# Editing an antibody against an S4 domain from Minwuia

The surface covered by this antibody was made mostly of loops, with a few strand residues and the edge of a helix. It included a group of basic side chains, an acidic turn and some exposed nonpolar residues. The target was an RNA-binding S4 domain-containing protein from Minwuia, possibly just one domain of it.

Target sequence: MTESAIRIDLWLWYARLFKSRSLAAKAVKGTRFRINKRVVTKPSQTIRPGDVLTFPRGDDVCVIEVVQIGARRGPTSEARGLYRDLAAHDAG

Starting antibody Fv: VH: QVQLQESGPGLVQPSQSLSITCTVSGFSVTRYTDHWVRQSPGKGLEWLGVINSKGASLYNAAFISRLSISKDNSKSQVFFKMNSLQTNDTAIYFCVRVVKGEDKRDYWGQGTLVTVSA VL: DVLMTQTPLSLPVSLGDQASISCRSSQTLDYYDDPDYLEWYLQKPGQSPKLLIYKVSNRASGVPDRFSGSGSGTDFTLKISRVEAADLGVYYCFQLGAPPYTFGGGTKLEIK

Structure prediction before any mutation:
Amino acid sequence: MTESAIRIDLWLWYARLFKSRSLAAKAVKGTRFRINKRVVTKPSQTIRPGDVLTFPRGDDVCVIEVVQIGARRGPTSEARGLYRDLAAHDAG
Amino acid sequence: QVQLQESGPGLVQPSQSLSITCTVSGFSVTRYTDHWVRQSPGKGLEWLGVINSKGASLYNAAFISRLSISKDNSKSQVFFKMNSLQTNDTAIYFCVRVVKGEDKRDYWGQGTLVTVSA
Amino acid sequence: DVLMTQTPLSLPVSLGDQASISCRSSQTLDYYDDPDYLEWYLQKPGQSPKLLIYKVSNRASGVPDRFSGSGSGTDFTLKISRVEAADLGVYYCFQLGAPPYTFGGGTKLEIK
């Protein structure tokens, strides 16, 4: 059973960070997302709860922790429950 | 007043590394990102990468194999390093601070010319 | 990569004219589930670029209301309702909606 892992491109779509899975895949290939300090370029790369993703979003650097892998692209409130935003916090 | 100033080497030989320091003064802000942009006659303006206030950085994929952006918040400095320079890397290099408040505002340094010549 | 095409390359005007500059992307800019990330910059001679418009139509701090932006998807426009001497220079569009982020080639606004 691998239900605790998901492709990054699918998860980004579930989380409503990108408008489509295809666009999420293009972004991963084009910008080299980081997972836990490692650069990744394959949209098929898997992620798990506890992984930290770092990627550009407009003029910001988005830093989020995966909380759940989810099962679908649900409404906004469900999607926001899939991750925790770390970029808005001071380390302190 | 927020001010940014780039300090770089001016002249670099092919295959060498480029290091530029951006010093930021007059700053008292809660949210910002720092970007690096270069401008050349042949390629125009190119976005190179970004670093946030906590030091998380991301790069344009075309440069990721040779580019590093870091910072020292205690000195209010942002560092740009690019390896393996070639003549087509000749450009004016800018650091840019982007601030989000009521409205978006940008602050650009004056830029530093880097010439890559044998 | 997304190619940003600006037209015209050069736009001669008389002071007081309305000016209109077009920016077209080779693909849609709405990657993120956010408003379109399309910006306009002015670079005056001998100066660094300066942000005018962000997210298509929002004026940056201190930018006068004679500057307006519009558009969506792949087609975007910057308008200047009455050109002043301070508006002369090169205008660039910049997209940060579709990584990697790219600038247009520029439109030079100059006196006839």

Structures and effects alike came from a model's assessment of the predicted interface, not from measurement. Antibody residues carry H: or L: for the heavy or light chain, and target residues have no prefix. Numbering is sequential along each chain.

At the start, CDR-H2 lay against the target's strands, while CDR-L1 reached R16, K19, R57 and R73. Residues from both chains gathered around the turn at G58 and D59. Each step edited the best design so far, called the template.

## Step 1: H:K54I

Replacing the CDR-H2 lysine H:K54 with isoleucine was predicted to boost binding. The lysine had rested against H89, whereas the isoleucine settled on V63 and A87. Both are nonpolar, so a branched hydrocarbon probably suited them better than a long, charged side chain. This design became the template.

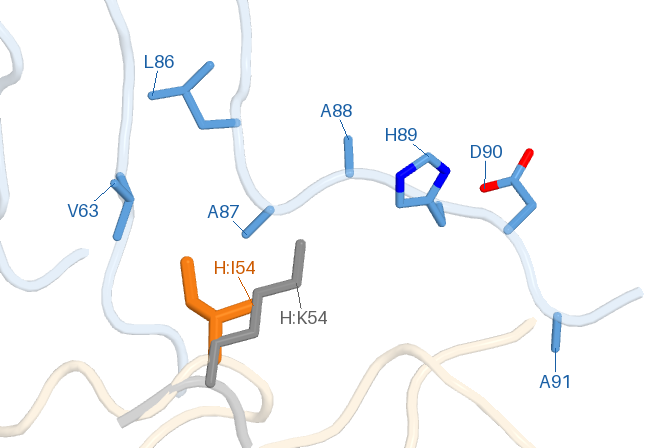
H:K54I near V63, A87 and H89, with the old side chain in gray, the new one in orange and target residues in blue. Only one of the repeated predictions is pictured each time, with dashes for its possible hydrogen bonds; a bond that most other predictions lack is treated as absent in the text.

## Step 2: L:Y31E, L:D33E and L:L96G

Together, L:Y31E, L:D33E and L:L96G were predicted to be severely damaging. In the template, L:Y31 touched F18, L23 and K26, L:D33 formed salt bridges with R16 and R73, and L:L96 lay against G58 and D59. The edited antibody could not be placed reliably, so its contacts were unknown. Removing both an aromatic ring and a leucine may have cost too much packing, but no single edit could be blamed.

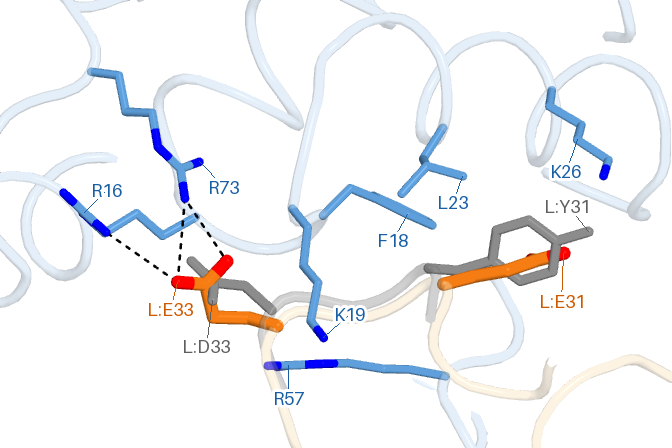
L:D33E and L:Y31E, shown with R16, F18, K19, L23, K26 and R73.

## Step 3: L:L96F

L:L96F, in CDR-L3, was expected to hurt binding and was dropped. Phenylalanine met G58 and D59 just as leucine had. In CDR-L1, however, L:D33 lost its backbone hydrogen bond with L17 and its contact with F18 and K19. The larger ring may have fitted beside the turn only by shifting the light chain.

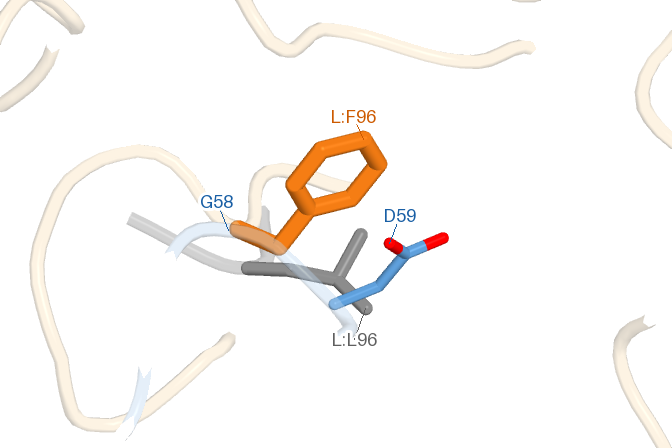
L:L96F beside G58 and D59.

## Step 4: H:K100E

Predicted affinity decreased sharply with H:K100E. This CDR-H3 lysine had formed salt bridges with D59 and D60, and glutamate replaced them with a negative charge close to D59. Turning attraction into repulsion was the likely cause. A contact with V61 also passed from H:V50 to H:A56. The lysine stayed.

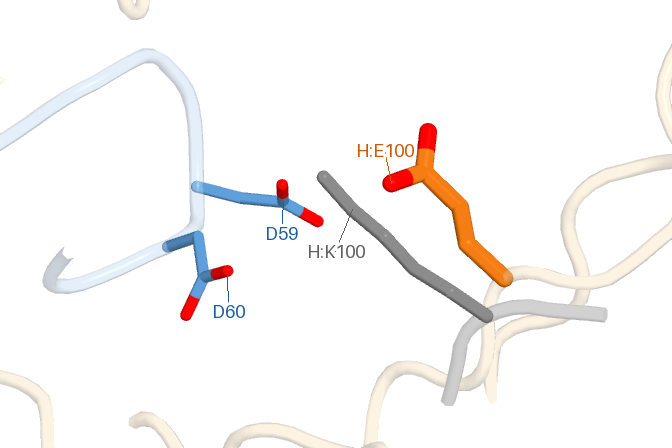
H:K100E with D59 and D60.

## Step 5: H:R31K

The conservative CDR-H1 edit H:R31K was predicted to be neutral. Arginine had paired with D85, while lysine only grazed H89 and D90. That salt bridge apparently contributed little, as often happens where water competes for the charges. The template kept its arginine.

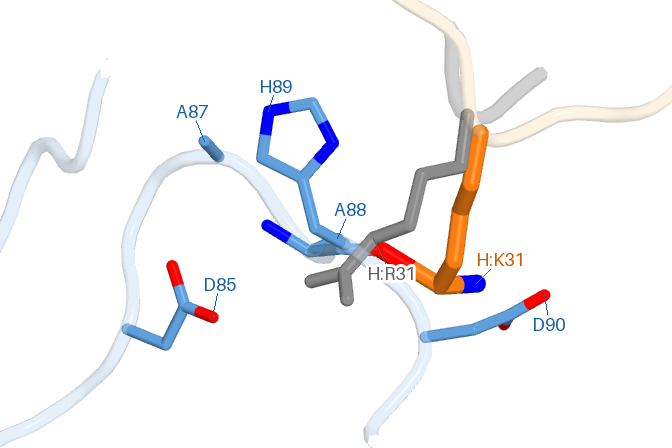
H:R31K near D85, H89 and D90.

## Step 6: L:Y37E

L:Y37E was predicted to diminish binding and was set aside. The tyrosine had leaned on R57 and G58, but glutamate reached only G58 and made no salt bridge with R57. Nearby, L:Y32 moved its hydrogen bond from the backbone of P56 to that of G58, and L:D33 lost its packing against R16 and its backbone bond with L17. The ring may have helped hold CDR-L1 in position.

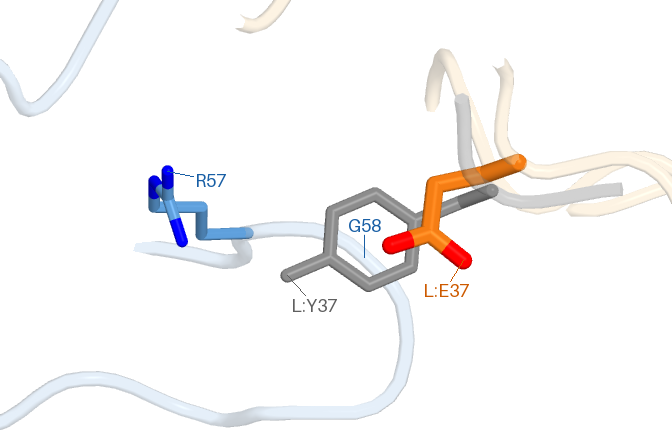
L:Y37E next to R57 and G58.

## Step 7: H:L58F

H:L58F, in CDR-H2, was predicted to be beneficial. In the template's model the leucine touched only P56, whereas phenylalanine spread across R32, R34, T54, F55, P56 and V61. A broad, flat ring can lie against nonpolar residues and arginine side chains alike. That coverage seemed to outweigh the loss of hydrogen bonds from H:H35 to D59 and from L:Y32 to P56. The edit joined H:K54I in the template.

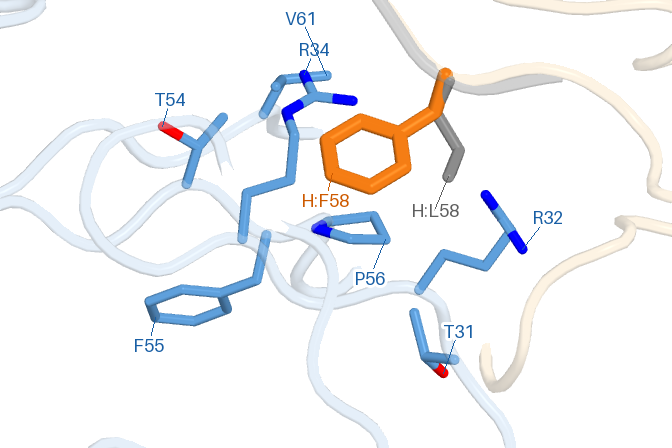
H:L58F among R32, R34, T54, F55, P56 and V61.

## Step 8: L:G97D

Predicted affinity was essentially unchanged by L:G97D. Neither residue had a consistent target partner at this CDR-L3 position. Elsewhere, the heavy chain gained contacts with A88, D60 and D59, while L:D30 lost its salt bridge with K19. These shifts may have cancelled out or mattered little, and the edit was not kept.

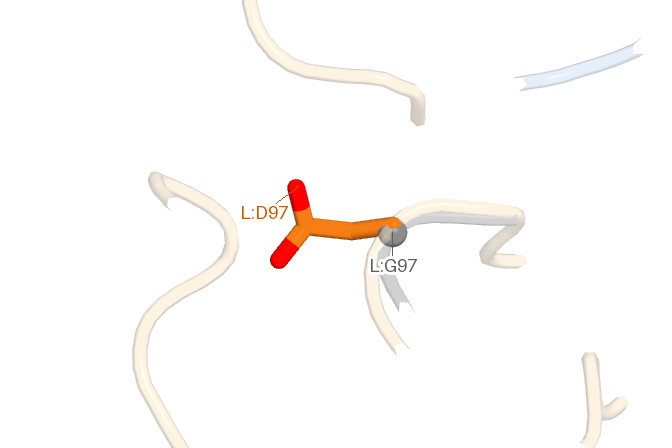
L:G97D, with no target residue near enough to be drawn.

## Step 9: L:D30L

L:D30L was predicted to be tolerated, with no net gain. Leucine preserved the aspartate's packing against K19 but gave up the salt bridge. Meanwhile, H:H35 regained its hold on D59, and L:Y31 bonded to the backbone of A27. The charge pair with K19 thus looked dispensable. The template did not change.

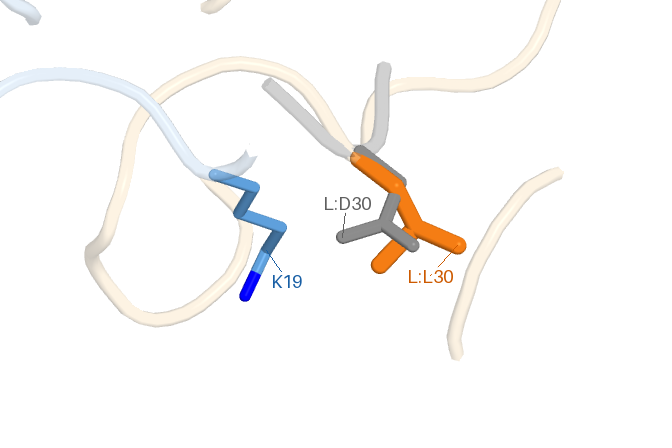
L:D30L beside K19.

## Step 10: H:I54Q

Exchanging H:I54 for glutamine was predicted to be deleterious. Isoleucine had contacted V63, A87 and H89. Of these, glutamine kept only A87, though it added a hydrogen bond to the backbone of L86. Neither that bond nor those regained by H:H35 and L:Y32 appeared to compensate. As with the earlier lysine, the result suggested that this position favored nonpolar contact with V63, and isoleucine remained.

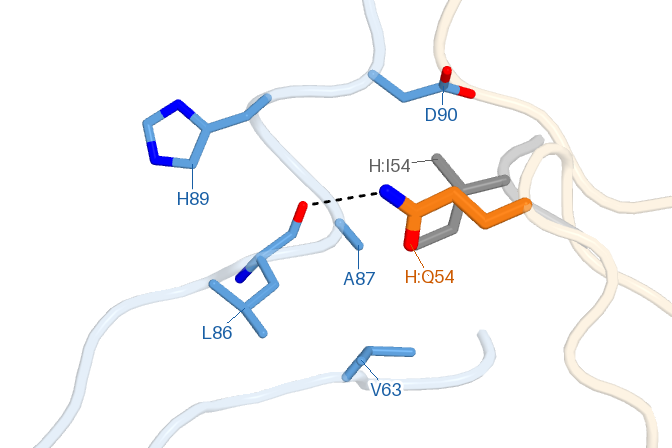
H:I54Q with V63, L86, A87 and H89.

## Step 11: H:S53N, H:D106Q and L:L96S

Predicted affinity increased when H:S53N, H:D106Q and L:L96S were made together. H:S53 had only brushed H89, while asparagine formed a hydrogen bond to the backbone of A87. L:S96 kept the leucine's contact with D59 and added a bond between their backbones, perhaps because a smaller side chain let the turn approach. Position H:106 had no regular partner before or after.

Elsewhere, H:R31 gained contact with A87 and H:T33 with D60, while H:K100 lost its salt bridge with D59. The new hydrogen bonds offered a plausible explanation, but the credit could not be divided. All three edits entered the template.

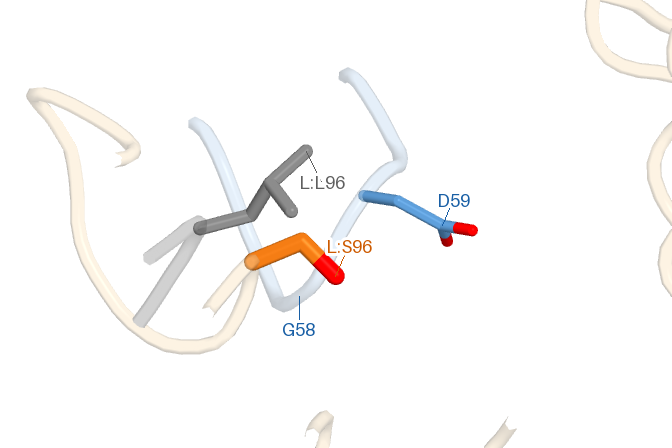
L:L96S beside G58 and D59.

## Step 12: H:V29S, L:D36E and L:A98L

The combination of H:V29S, L:D36E and L:A98L was predicted to be neutral and was not adopted. None of the original residues engaged the target consistently. Among the replacements, only L:L98 reached it, skimming F18, A27, T31 and P56. H:T33 also gained a hydrogen bond to the backbone of D59. These positions were probably too peripheral to matter much.

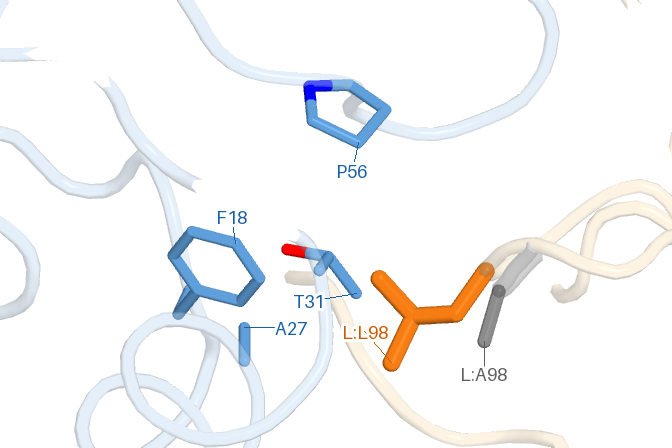
L:A98L near F18, A27, T31 and P56.

## Step 13: L:A98L

On its own, L:A98L was expected neither to help nor to hurt. Unlike alanine, leucine rested against A27 and T31, and the bond from H:T33 to D59 appeared again. The contacts did not explain why the added packing brought no benefit. Alanine stayed in the template.

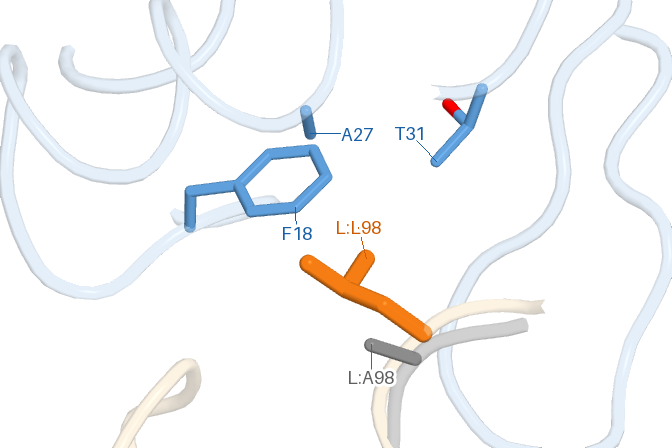
L:A98L with F18, A27 and T31.

## Step 14: H:V29S

H:V29S alone left predicted affinity about where it was. Neither valine nor serine made lasting contact with the target, which likely explained the indifference at this CDR-H1 position. The edit was not carried forward.

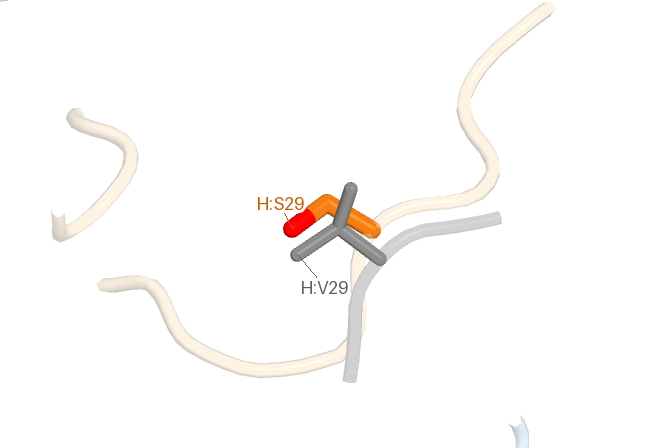
H:V29S, with no target residue close enough to show.

## Step 15: H:K100R, L:Y32I and L:G97L

H:K100R, L:Y32I and L:G97L were jointly predicted to diminish binding. Arginine kept the positive charge at H:100 and moved the salt bridge from D60 to D59. L:Y32 had lain against F18, R57 and G58 and bonded to the G58 backbone, but isoleucine merely grazed K19. L:L97 lost the glycine's faint contact with G58.

Around D59, H:T33 and H:H35 gained hydrogen bonds while L:Y37 and L:S96 lost packing. Removal of the tyrosine was a reasonable suspect, although it was not tested alone. The set was discarded.

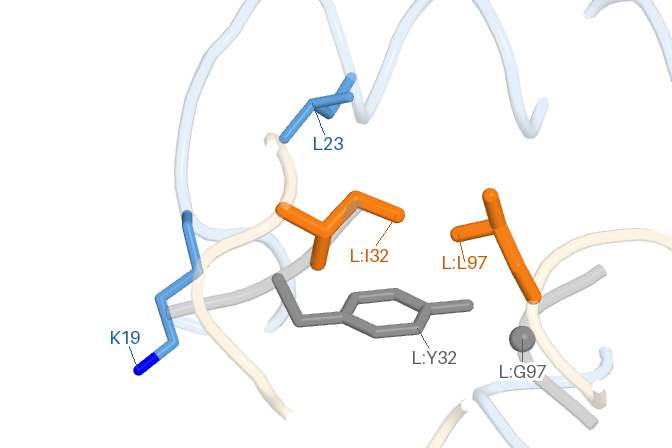
L:Y32I and L:G97L with K19 and L23, the old antibody overlaid on the new pose.

## Step 16: L:D34G

L:D34G was predicted to be tolerated but offered no advantage, so the template stood. Glycine gave up the aspartate's salt bridge with R57 and found no other partner. At D59, H:T33 and H:H35 gained hydrogen bonds as L:Y37 lost contact. Here was another CDR-L1 charge pair that seemed expendable.

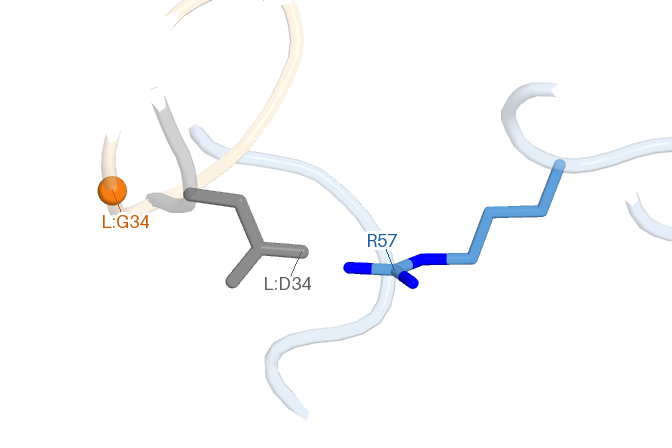
L:D34G near R57.

## Step 17: H:I54V, H:A56F and L:Y32S

Combining H:I54V, H:A56F and L:Y32S was expected to hurt binding greatly. The shorter valine lost V63 and scarcely reached A87. H:F56 pressed against T54 and V63, where alanine had made only light contact. Serine at L:32 gave up the tyrosine's packing and its bond to G58, leaving faint contacts with L17, F18, K19 and R57. Shrinking two well-seated side chains probably cost more than the new ring supplied, though their effects could not be separated. None was kept.

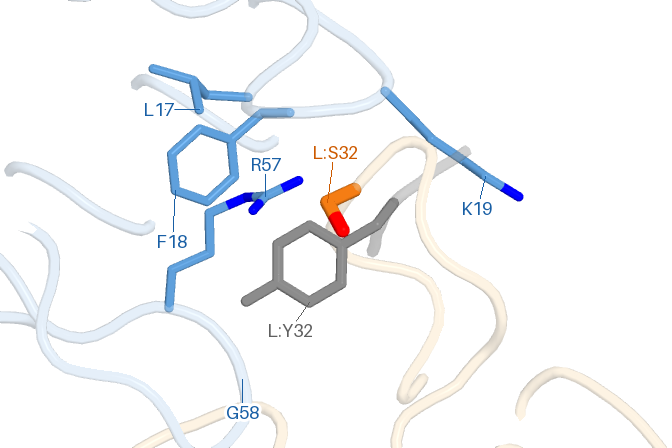
L:Y32S among L17, F18, K19, R57 and G58.

## Step 18: H:N52S, H:F58H and L:G97A

Predicted affinity decreased with H:N52S, H:F58H and L:G97A. Serine lost the asparagine's hydrogen bond to the V61 backbone, histidine retained only P56 from the phenylalanine's broad footprint, and L:A97 had no stable partner. The heavy chain gained contacts with D59 and D90, but the light chain lost some with R57 and D59, including the L:S96 backbone bond. Reduced CDR-H2 coverage was a plausible cause, without singling out one edit. The template was retained.

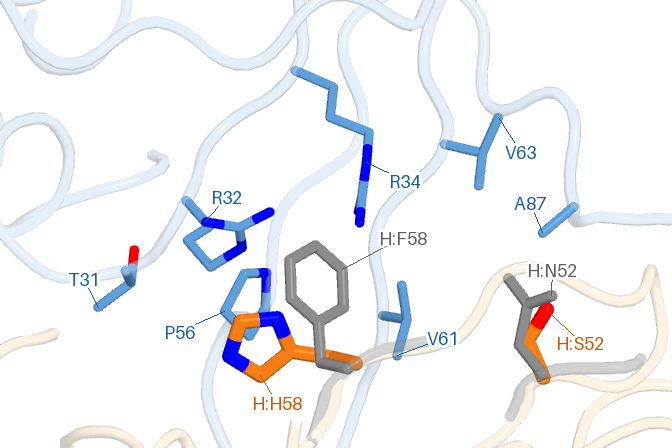
H:F58H and H:N52S near R32, R34, P56 and V61.

## The final design

The best design overall was the template from step 11, carrying H:S53N, H:K54I, H:L58F, H:D106Q and L:L96S. It was predicted to bind far better than the starting antibody, and its interface was modelled with confidence.

Final sequence: VH: QVQLQESGPGLVQPSQSLSITCTVSGFSVTRYTDHWVRQSPGKGLEWLGVINNIGASFYNAAFISRLSISKDNSKSQVFFKMNSLQTNDTAIYFCVRVVKGEDKRQYWGQGTLVTVSA VL: DVLMTQTPLSLPVSLGDQASISCRSSQTLDYYDDPDYLEWYLQKPGQSPKLLIYKVSNRASGVPDRFSGSGSGTDFTLKISRVEAADLGVYYCFQSGAPPYTFGGGTKLEIK

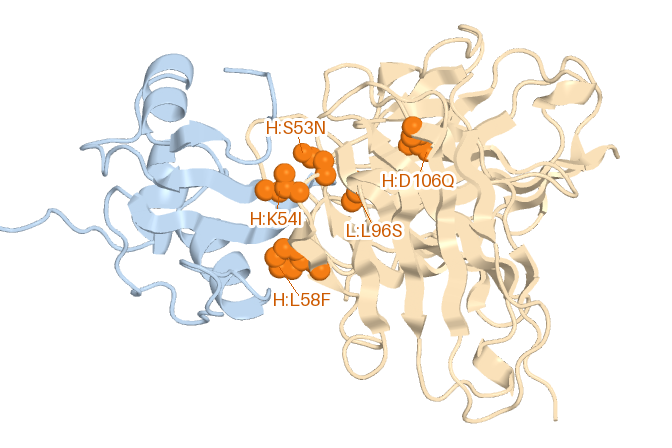
The final complex, with the target in pale blue, the antibody in pale orange and side chains that differ from the start as orange spheres.

## What this target wants from a binder

Along the strands, the predictions favored nonpolar coverage from CDR-H2: isoleucine at H:54 against V63 and A87, and phenylalanine at H:58 across the patch around P56. Asparagines at H:52 and H:53 added hydrogen bonds to the target's backbone, though their support came only from combined edits.

At the acidic turn, the predictions favored a positive charge at H:100 near D59 and D60, with the unedited H:K104 also pairing with D59. Serine fitted at L:96 as part of a combination. In CDR-L1, tyrosine was preferred at L:37 and probably at L:32, both lying against G58. By contrast, the salt bridges made by H:R31, L:D30 and L:D34 could each be given up with little predicted effect.

The predictions argued against glutamate at H:100 or L:37, a bulky ring at L:96, and lysine or glutamine at H:54. Less directly, they also warned against shrinking side chains that were already well packed against the target.